Researcher: The surface to cover on the toxin CcdB, from Pseudomonadota, is a greasy patch edged with charged residues. CcdB is a bacterial toxin that poisons DNA gyrase. The binder is a 66-residue, three-helix minibinder.

Target, CcdB: MNRFDVVRNGDSASQRRVPYLLIVQSELLADFPTHVVVPLIRQKGVGSTPASLLNPRFDIENETLVMFTQQLAGLPKRYLGKLVCNLEAQRNTIVRALDFLFDGI
Starting binder: MTRKEEIEKEEERAVKYLQYIGSQPSNLDKMSDGEILQLFEMIKEAGGEPSEILKERVKEIREELS

Predicted structure:
Amino acid sequence: MNRFDVVRNGDSASQRRVPYLLIVQSELLADFPTHVVVPLIRQKGVGSTPASLLNPRFDIENETLVMFTQQLAGLPKRYLGKLVCNLEAQRNTIVRALDFLFDGI
Amino acid sequence: MTRKEEIEKEEERAVKYLQYIGSQPSNLDKMSDGEILQLFEMIKEAGGEPSEILKERVKEIREELS
């Protein structure tokens, strides 16, 4: 698993609402058995929340997903499914969203 | 910014991610006692301050083991 990998959500209880997980854990924490992830959710799952610095959008498998940064989570590896893509090219957007979560406006 | 400064900034972010995870009861509820103890130690080793919720969970785990 590499930072900014997008994987399928391996949790059957939540995978319809949360089809993907974005790995944001730094490789500096590679030995930690719990992975730091952010849910990628379908647009309809966020209601009327507008596009914002906190919740950027990405196109994954021909679908627009919203990075739901507020639900940053630690998940055991068993909840991480197959690799889909990597969003390293969008690193600045992702890190800005995470910094905003901690520091605000 | 130098490469060293960039690495230090990423280390600070990693601590913030761990502290945030440990401050959310919903995350701790999904973790085993061993994972909770490891999270606590990693935050401390990185020079961070564990949340009060995380400290209380660690205290409870240690009391159960004693």
């Amino acid at each position: 698993m590499n930072r900014f990998d997008v994987v399928r959500n391996g949790d059957s209880a939540s995978q319809r609402r949360v089809p993907y997980l974005l790995i944001v854990q730094s490789e500096l924490l590679a030995d930690f058995p719990t992975h730091v992830v952010v849910p990628l959710i379908r647009q309809k799952g966020v209601g009327s929340t507008p596009a914002s610095l906190l919740n950027p959008r990405f196109d994954i498998e021909n679908e627009t997903l919203v990075m739901f940064t507020q639900q940053l989570a630690g998940l055991p590896k068993r909840y991480l499914g197959k690799l889909v893509c990597n969003l390293e090219a969008q690193r600045n957007t992702i890190v800005r969203a995470l910094d905003f979560l901690f520091d605000g406006i | 910014m130098t490469r060293k400064e960039e690495i230090e900034k990423e280390e600070e972010r990693a601590v913030k991610y761990l502290q945030y995870i440990g401050s959310q009861p919903s995350n701790l509820d999904k973790m085993s006692d061993g994972e909770i103890l490891q999270l606590f130690e990693m935050i401390k080793e990185a020079g961070g301050e564990p949340s009060e919720i995380l400290k209380e969970r660690v205290k409870e785990i240690r009391e159960e083991l004693s």

How does the starting binder sit on that surface?

Modeller: Helix 1 does most of the work. Binder Tyr17, Leu18 and Ile21 cover the greasy part, including target Val36, Leu29, Phe32 and Phe102. Around them, binder Glu10 pairs with target Arg3 and Arg91, Arg13 with Asp99, and Lys16 with Asp103. Asn27, in helix 2, reaches target Leu72, Ala73 and Gly74, while helix 3 rests on Phe32 and Pro33. All of this is computed: the structures are models, and every change in binding is a prediction, not a measurement.

Researcher: Trial 1 is at that helix 2 position. What would you expect if Asn27Asp were applied to the binder and then tested against the target?

Modeller: Expect weaker binding, likely, so Asn27 stays. Its side chain hydrogen-bonds to the backbone of target Leu72 and Gly74 and packs against Ala73. With Asp27 the model settles on no reliable placement, so the new contacts can't be read. One possible reason is that a negative charge fits this spot less well than a neutral amide.

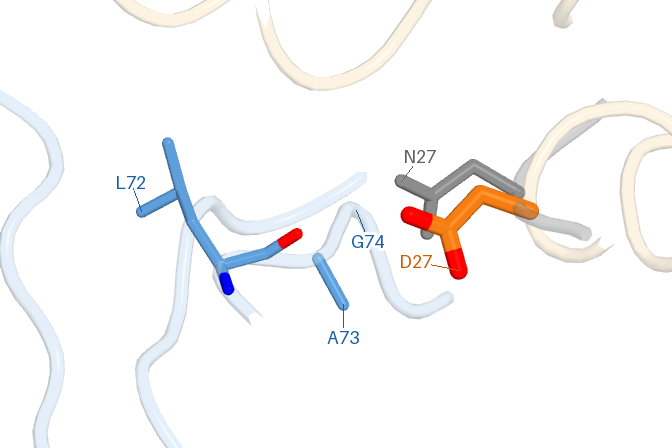
Binder Asn27Asp laid onto the earlier design's pose, with the old side chain gray, the new one orange, and target Leu72, Ala73 and Gly74 blue. Here and below, any dashes link polar atoms that lie close in one sampled model; the description keeps to bonds found in a majority of the models.

Researcher: Trial 2 moves to helix 1. Does the Glu10Asp variant bind more tightly than the best design so far?

Modeller: Yes, it is predicted to bind more tightly, and Asp10 is carried forward. The mutation keeps the negative charge on a shorter side chain. Asp10 holds the salt bridge with target Arg3 but not the one with Arg91, and Tyr17 trades its hydrogen bond to Arg3 for packing on Leu72. That tally doesn't explain the gain.

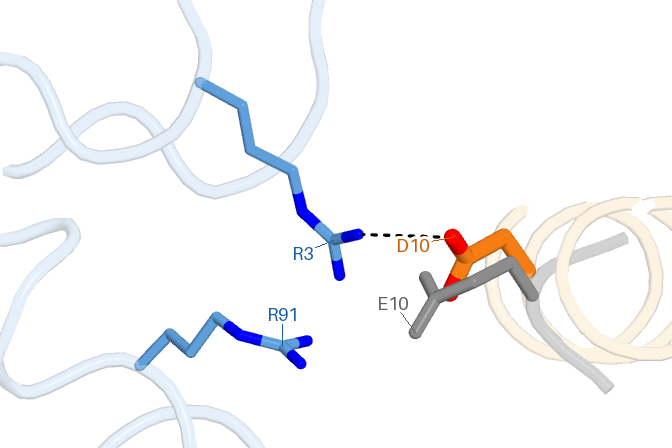
Binder Glu10Asp beside target Arg3 and Arg91.

Researcher: Trial 3 changes two greasy residues of helix 1. What would you expect Leu18Ala/Ile21Lys to do to the strength of binding, if anything?

Modeller: Probably weaken it, by a large margin, so both originals stay. Leu18 packs on target Leu29 and Phe32, and Ile21 on Val36, Ala73 and Gly74. The variant's pose is too uncertain to show what replaces those contacts. Likely, alanine offers too little greasy surface and lysine puts a charge against a nonpolar patch, though the pair can't be separated.

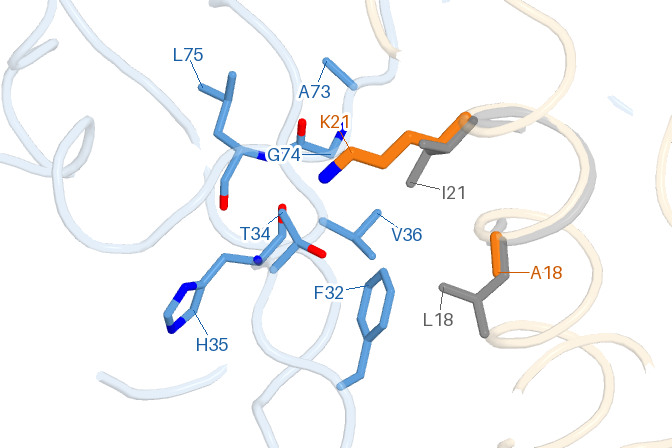
Binder Leu18Ala and Ile21Lys laid onto the earlier design's pose, near target Phe32, Val36, Ala73 and Gly74.

Researcher: Trial 4 returns to position 10. What would you expect if Asp10Leu were applied?

Modeller: Expect weaker binding, probably; Asp10 stays. It forms a salt bridge with target Arg3, and leucine, having no charge, cannot. That loss is the likely reason, although the model gives no dependable contacts for Leu10.

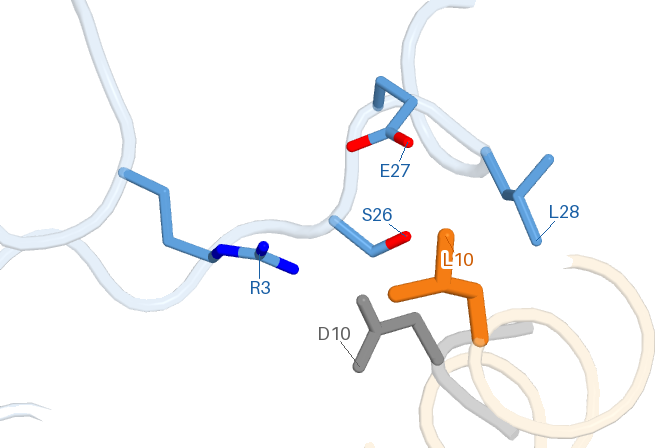
Binder Asp10Leu near target Arg3, Ser26, Glu27 and Leu28.

Researcher: Trial 5 restores the original residue there and adds a change in helix 3. Does the Asp10Glu/Gln38Phe variant bind more tightly than the best design so far?

Modeller: No; binding is predicted to be much weaker, and neither mutation is kept. Asp10 pairs with target Arg3, and Gln38 packs on Pro33. Neither new side chain is placed with confidence. Trial 2 already favors Asp over Glu at position 10, so some loss is expected from that half; what Phe38 adds is unresolved.

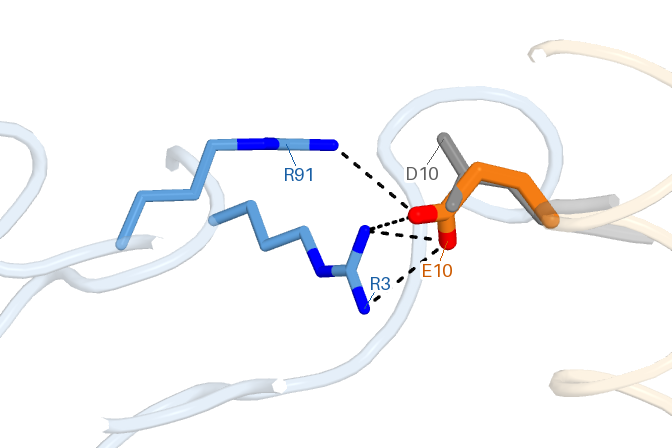
Binder Asp10Glu near target Arg3 and Arg91.

Researcher: Trial 6 tries a small polar residue. What would you expect Asp10Thr to do to the strength of binding?

Modeller: Probably weaken it, and severely, so Asp10 remains. Threonine is polar but uncharged, so it can't replace the salt bridge to target Arg3. That is the plausible cause; the modelled position of Thr10 is too unsure to add more.

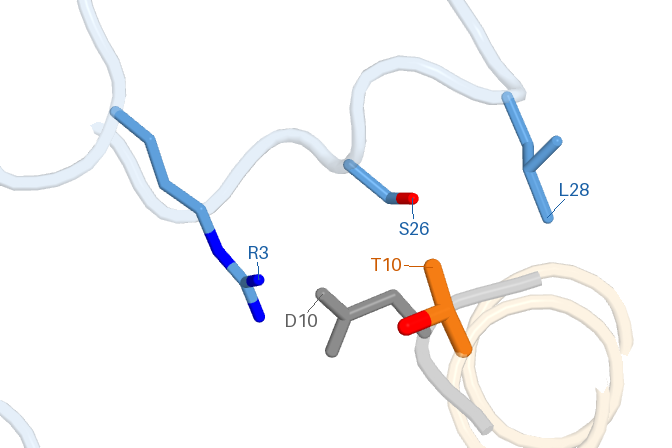
Binder Asp10Thr near target Arg3, Ser26 and Leu28.

Researcher: Trial 7 brings back the helix 2 mutation from trial 1, now with Asp10 present and a change in helix 3. What would you expect if Asn27Asp/Met42Lys were applied?

Modeller: Expect much stronger binding, probably; both mutations are carried forward. Asp27 packs on target Ala73 and Gly74 and hydrogen-bonds to the Gly74 backbone. Lys42 packs on Leu29 as well as Phe32, where Met42 reaches only Phe32. Elsewhere, Asp10 regains Arg91, and Lys30 packs on Leu75 while its backbone hydrogen-bonds to Arg78. Asn27Asp alone looks unfavorable in the starting design, so the benefit may depend on Lys42 or Asp10, but nothing here isolates it.

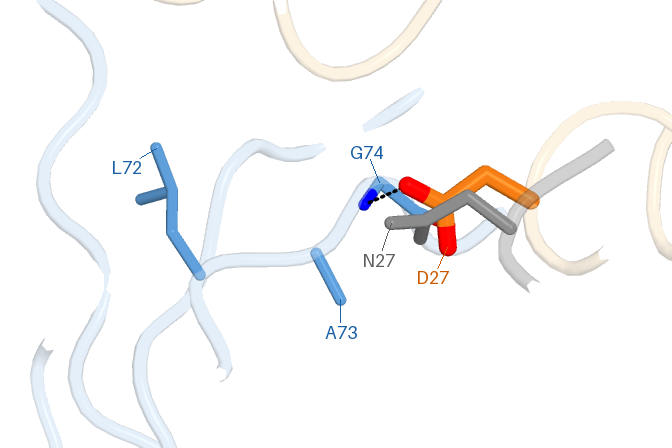
Binder Asn27Asp near target Leu72, Ala73 and Gly74.

Researcher: Trial 8 changes two charged residues of helix 1. Does the Asp10Ser/Arg13Trp variant bind more tightly than the best design so far?

Modeller: No; binding is predicted to be much weaker, and both originals stay. Asp10 pairs with target Arg3 and Arg91, while Arg13 pairs with Asp99 and packs on Val95. Serine and tryptophan are both uncharged, so those salt bridges can't form, which probably matters. The variant's own contacts remain unclear, as does each mutation's share.

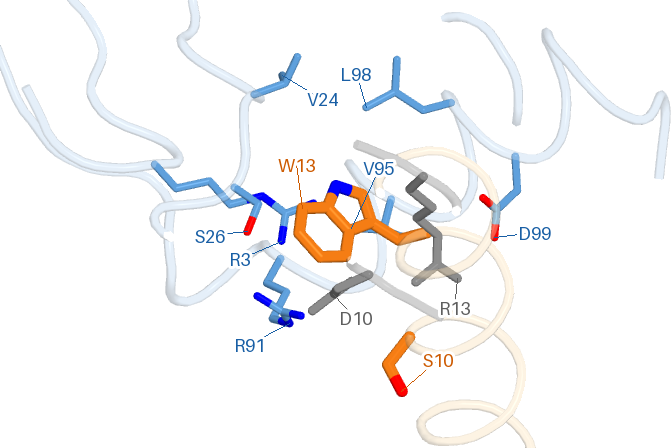
Binder Asp10Ser and Arg13Trp laid onto the earlier design's pose, near target Arg3, Arg91, Val95 and Asp99.

Researcher: Trial 9 puts methionine at two positions. What would you expect Leu18Met/Asp27Met to do to the strength of binding?

Modeller: Probably weaken it a great deal; Leu18 and Asp27 stay. Met18 keeps only a marginal touch on target Leu29 and loses Phe32. Met27 still packs on Ala73 but gives up the hydrogen bond to the Gly74 backbone, as a nonpolar side chain would. Lys30 also loses its contacts with Leu75, Arg78 and Tyr79. The blame can't be divided.

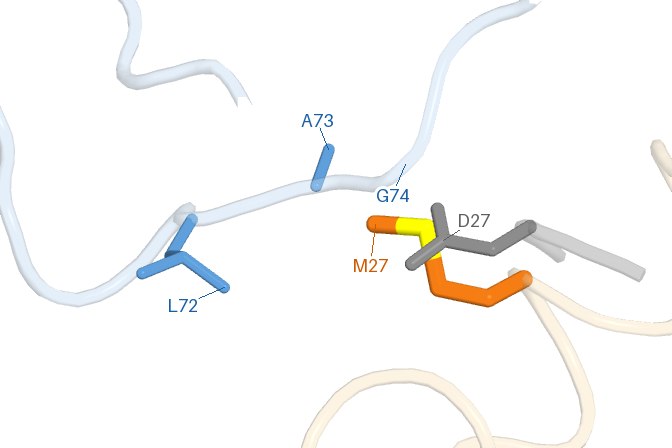
Binder Asp27Met near target Leu72, Ala73 and Gly74.

Researcher: Trial 10 pairs another change at 18 with one in helix 2. What would you expect if Leu18Ile/Lys30Ser were applied?

Modeller: Expect much weaker binding, likely, so neither is adopted. Ile18 holds target Leu29 but loses Phe32. Lys30 packs on Leu75 and Tyr79 and its backbone bonds to Arg78; Ser30 only grazes Gly74 and Pro76. A short side chain probably covers too little here, but the two effects are mixed.

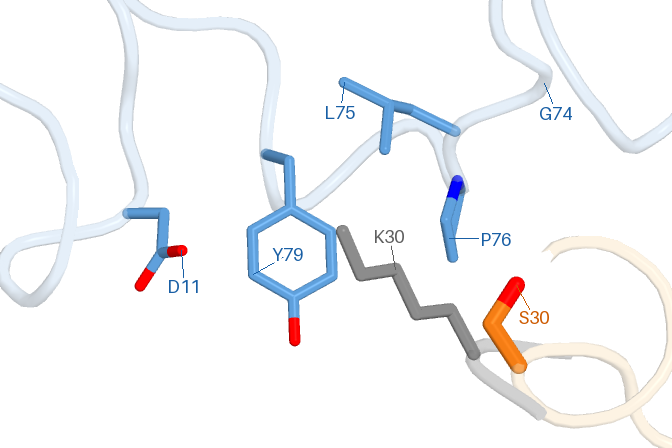
Binder Lys30Ser near target Asp11, Gly74, Leu75, Pro76 and Tyr79.

Researcher: Trial 11 changes two lysines. Does the Lys30Glu/Lys42Ile variant bind more tightly than the best design so far?

Modeller: No; much weaker binding is predicted, and both lysines stay. Glu30 is left with a slight touch on target Tyr79, and Ile42 keeps Phe32 but not Leu29. Glu35 also loses its salt bridge with Arg78. These losses fit the result without showing which mutation drives it.

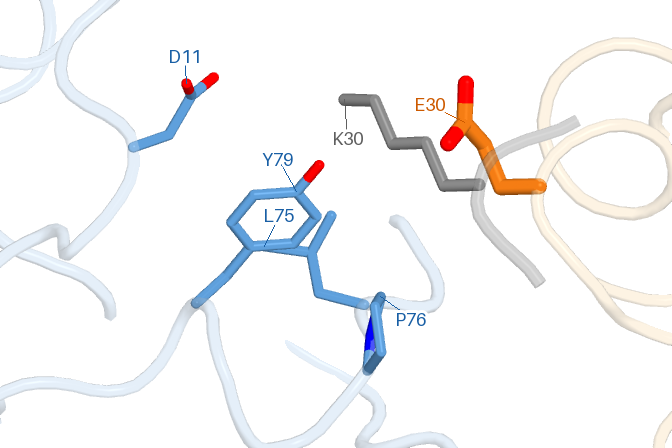
Binder Lys30Glu near target Asp11, Leu75, Pro76 and Tyr79.

Researcher: Trial 12 tests a neutral amide at position 10. What would you expect Asp10Gln to do to the strength of binding?

Modeller: Probably weaken it, strongly; Asp10 stays. Glutamine is polar but lacks the negative charge that pairs with target Arg3 and Arg91. That is the likeliest reason, even though Gln10 has no trustworthy placement.

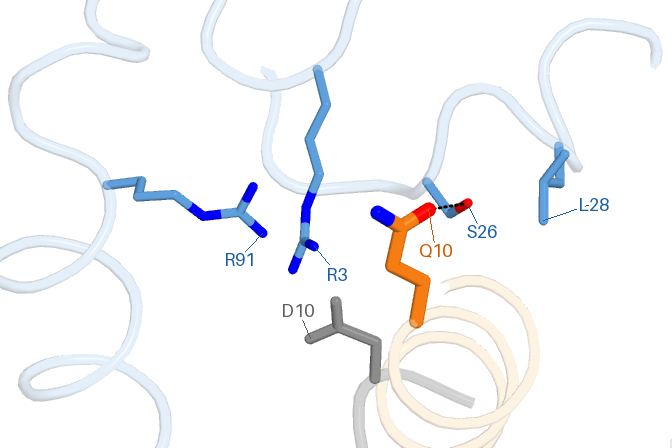
Binder Asp10Gln near target Arg3, Ser26, Leu28 and Arg91.

Researcher: Trial 13 changes the ends of helices 1 and 2 where they approach the target. What would you expect if Tyr20Arg/Asp27Ser were applied?

Modeller: Expect stronger binding, probably; both mutations are carried forward. Arg20 packs on target Leu72, Leu101 and Phe102 and hydrogen-bonds to the Gln70 backbone, where Tyr20 has only Leu72 and Phe102. Ser27 keeps the bond to the Gly74 backbone but drops Ala73. Gln24 also gains a bond to the Leu72 backbone. The extra contacts may help, with credit still shared.

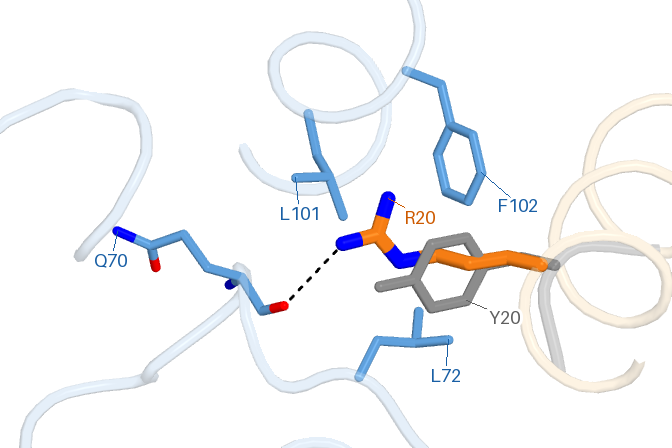
Binder Tyr20Arg near target Gln70, Leu72, Leu101 and Phe102.

Researcher: Trial 14 restores aspartate at 27 and reverses a charge on helix 1. Does the Glu12Lys/Ser27Asp variant bind more tightly than the best design so far?

Modeller: No; binding is predicted to be much weaker, so Glu12 and Ser27 stay. Residue 12 has no steady target contact in either form. Asp27 keeps the bond to the target's Gly74 backbone and packs on Ala73 instead of Gly74. Contacts this similar don't account for so large a loss.

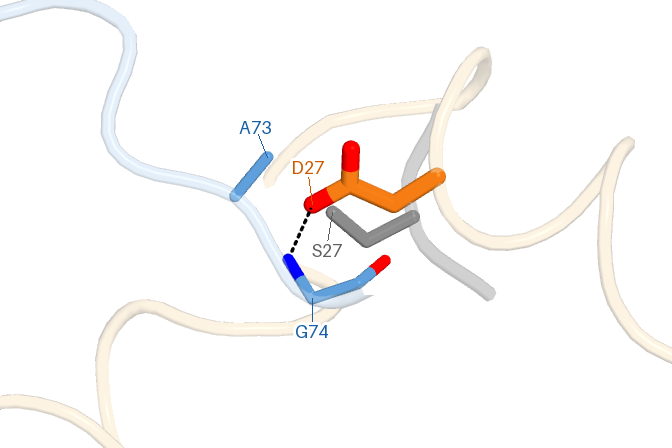
Binder Ser27Asp near target Ala73 and Gly74.

Researcher: Trial 15 separates the two. What would you expect Ser27Asp alone to do to the strength of binding?

Modeller: Probably weaken it, again by a lot, so Ser27 stays. This mutation is therefore enough for a large predicted loss without Glu12Lys. Ser27 bonds to the backbone of target Gly74; the model can't place Asp27 reliably. The added negative charge may be unwelcome now that Ser27 is in place, but the contacts don't settle it.

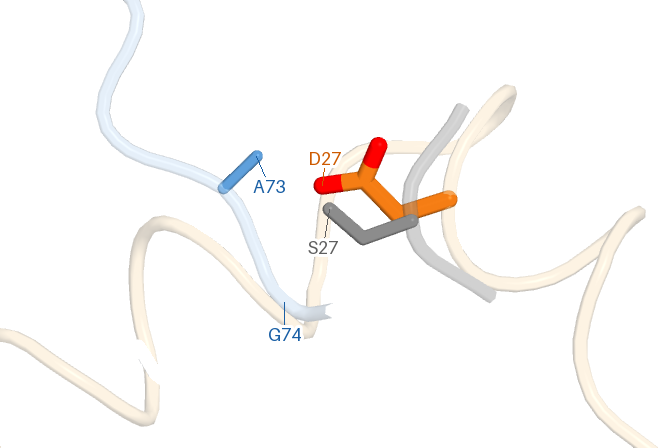
Binder Ser27Asp laid onto the earlier design's pose, near target Ala73 and Gly74.

Researcher: Trial 16 combines that mutation with a bigger side chain on helix 1. What would you expect if Ala14Met/Ser27Asp were applied?

Modeller: Expect much weaker binding, likely; both originals stay. Ala14 makes only light contact with target Ser26 and Leu29, and Met14's contacts are uncertain. Since Ser27Asp is costly by itself, this says little about Ala14Met.

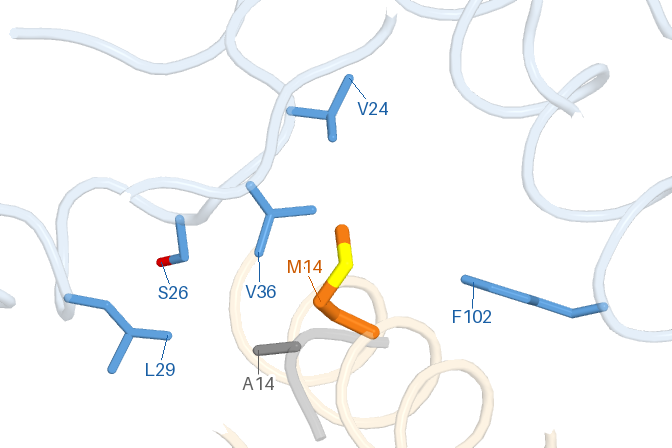
Binder Ala14Met near target Val24, Ser26, Leu29, Val36 and Phe102.

Researcher: Trial 17 keeps the positive charge in helix 3 but changes its carrier. Does the Lys42Arg variant bind more tightly than the best design so far?

Modeller: No; binding is predicted to be much weaker, and Lys42 stays. Arg42 packs on the same target residues, Leu29 and Phe32. Arg20 loses Leu72 and Glu35 gains Thr34, which is too little to explain the size of the drop.

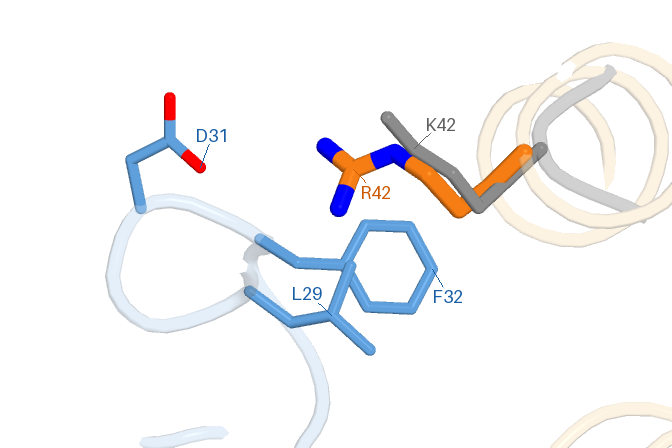
Binder Lys42Arg near target Leu29, Asp31 and Phe32.

Researcher: Trial 18 restores tyrosine at 20 and reverses a charge in helix 3. What would you expect Arg20Tyr/Asp33Lys to do to the strength of binding?

Modeller: Probably nothing much, so Arg20 and Asp33 stay. Tyr20 keeps the bond to the target's Gln70 backbone and the packing on Leu72 and Phe102, losing only Leu101. Residue 33 has no steady target contact before or after. The similar contacts fit the similar prediction, though two small opposing effects could also cancel.

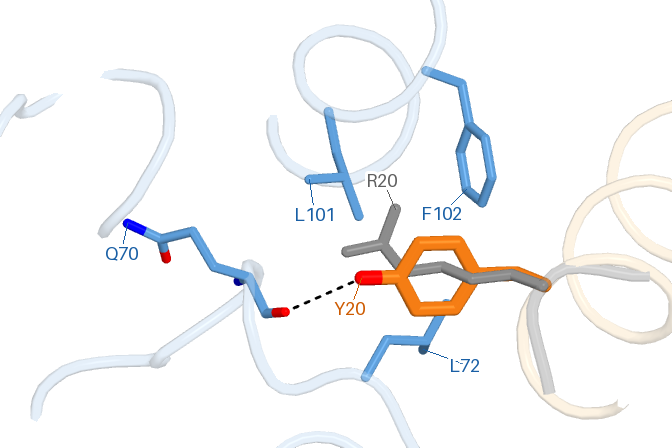
Binder Arg20Tyr near target Gln70, Leu72, Leu101 and Phe102.

Researcher: Which design stands as the best overall?

Modeller: The one from trial 13, carrying Glu10Asp, Tyr20Arg, Asn27Ser and Met42Lys relative to the start. It is predicted to bind far more strongly than the starting design.

Final binder: MTRKEEIEKDEERAVKYLQRIGSQPSSLDKMSDGEILQLFEKIKEAGGEPSEILKERVKEIREELS

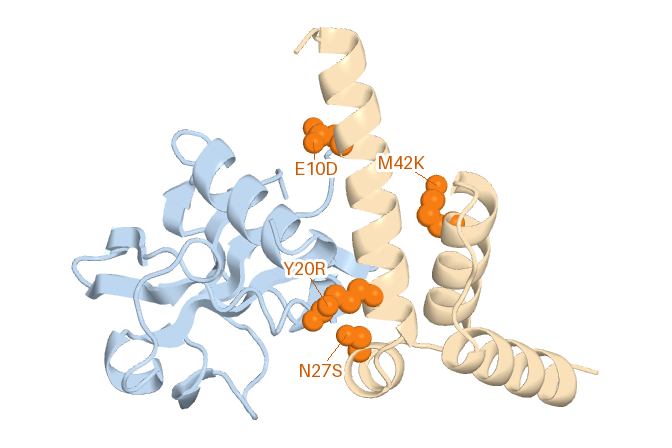
The whole final complex, with the target pale blue, the binder pale orange, and the side chains that differ from the start shown as orange spheres.

Researcher: What does this target want from a binder?

Modeller: The predictions favor a negative charge at position 10, facing target Arg3 and Arg91, with Asp ahead of Glu; every neutral replacement tried there looks worse. Greasy Leu18 and Ile21 seem worth keeping over target Leu29, Phe32 and Val36, and so do Arg13 opposite Asp99 and Lys30 beside Leu75 and Tyr79, but those positions are only ever changed in pairs.

Position 27 wants a small polar side chain near target Gly74. Ser is favored in the final design, where Asp alone is costly, yet Asp belongs to a strong gain in an earlier background, so context matters. Position 42 favors Lys over Arg, for reasons the contacts don't reveal. Position 20 seems to accept either Arg or Tyr, both able to pack and hydrogen-bond. The things to avoid are losing the charge at 10, trimming or charging the greasy core of helix 1, and assuming that similar contacts mean similar binding.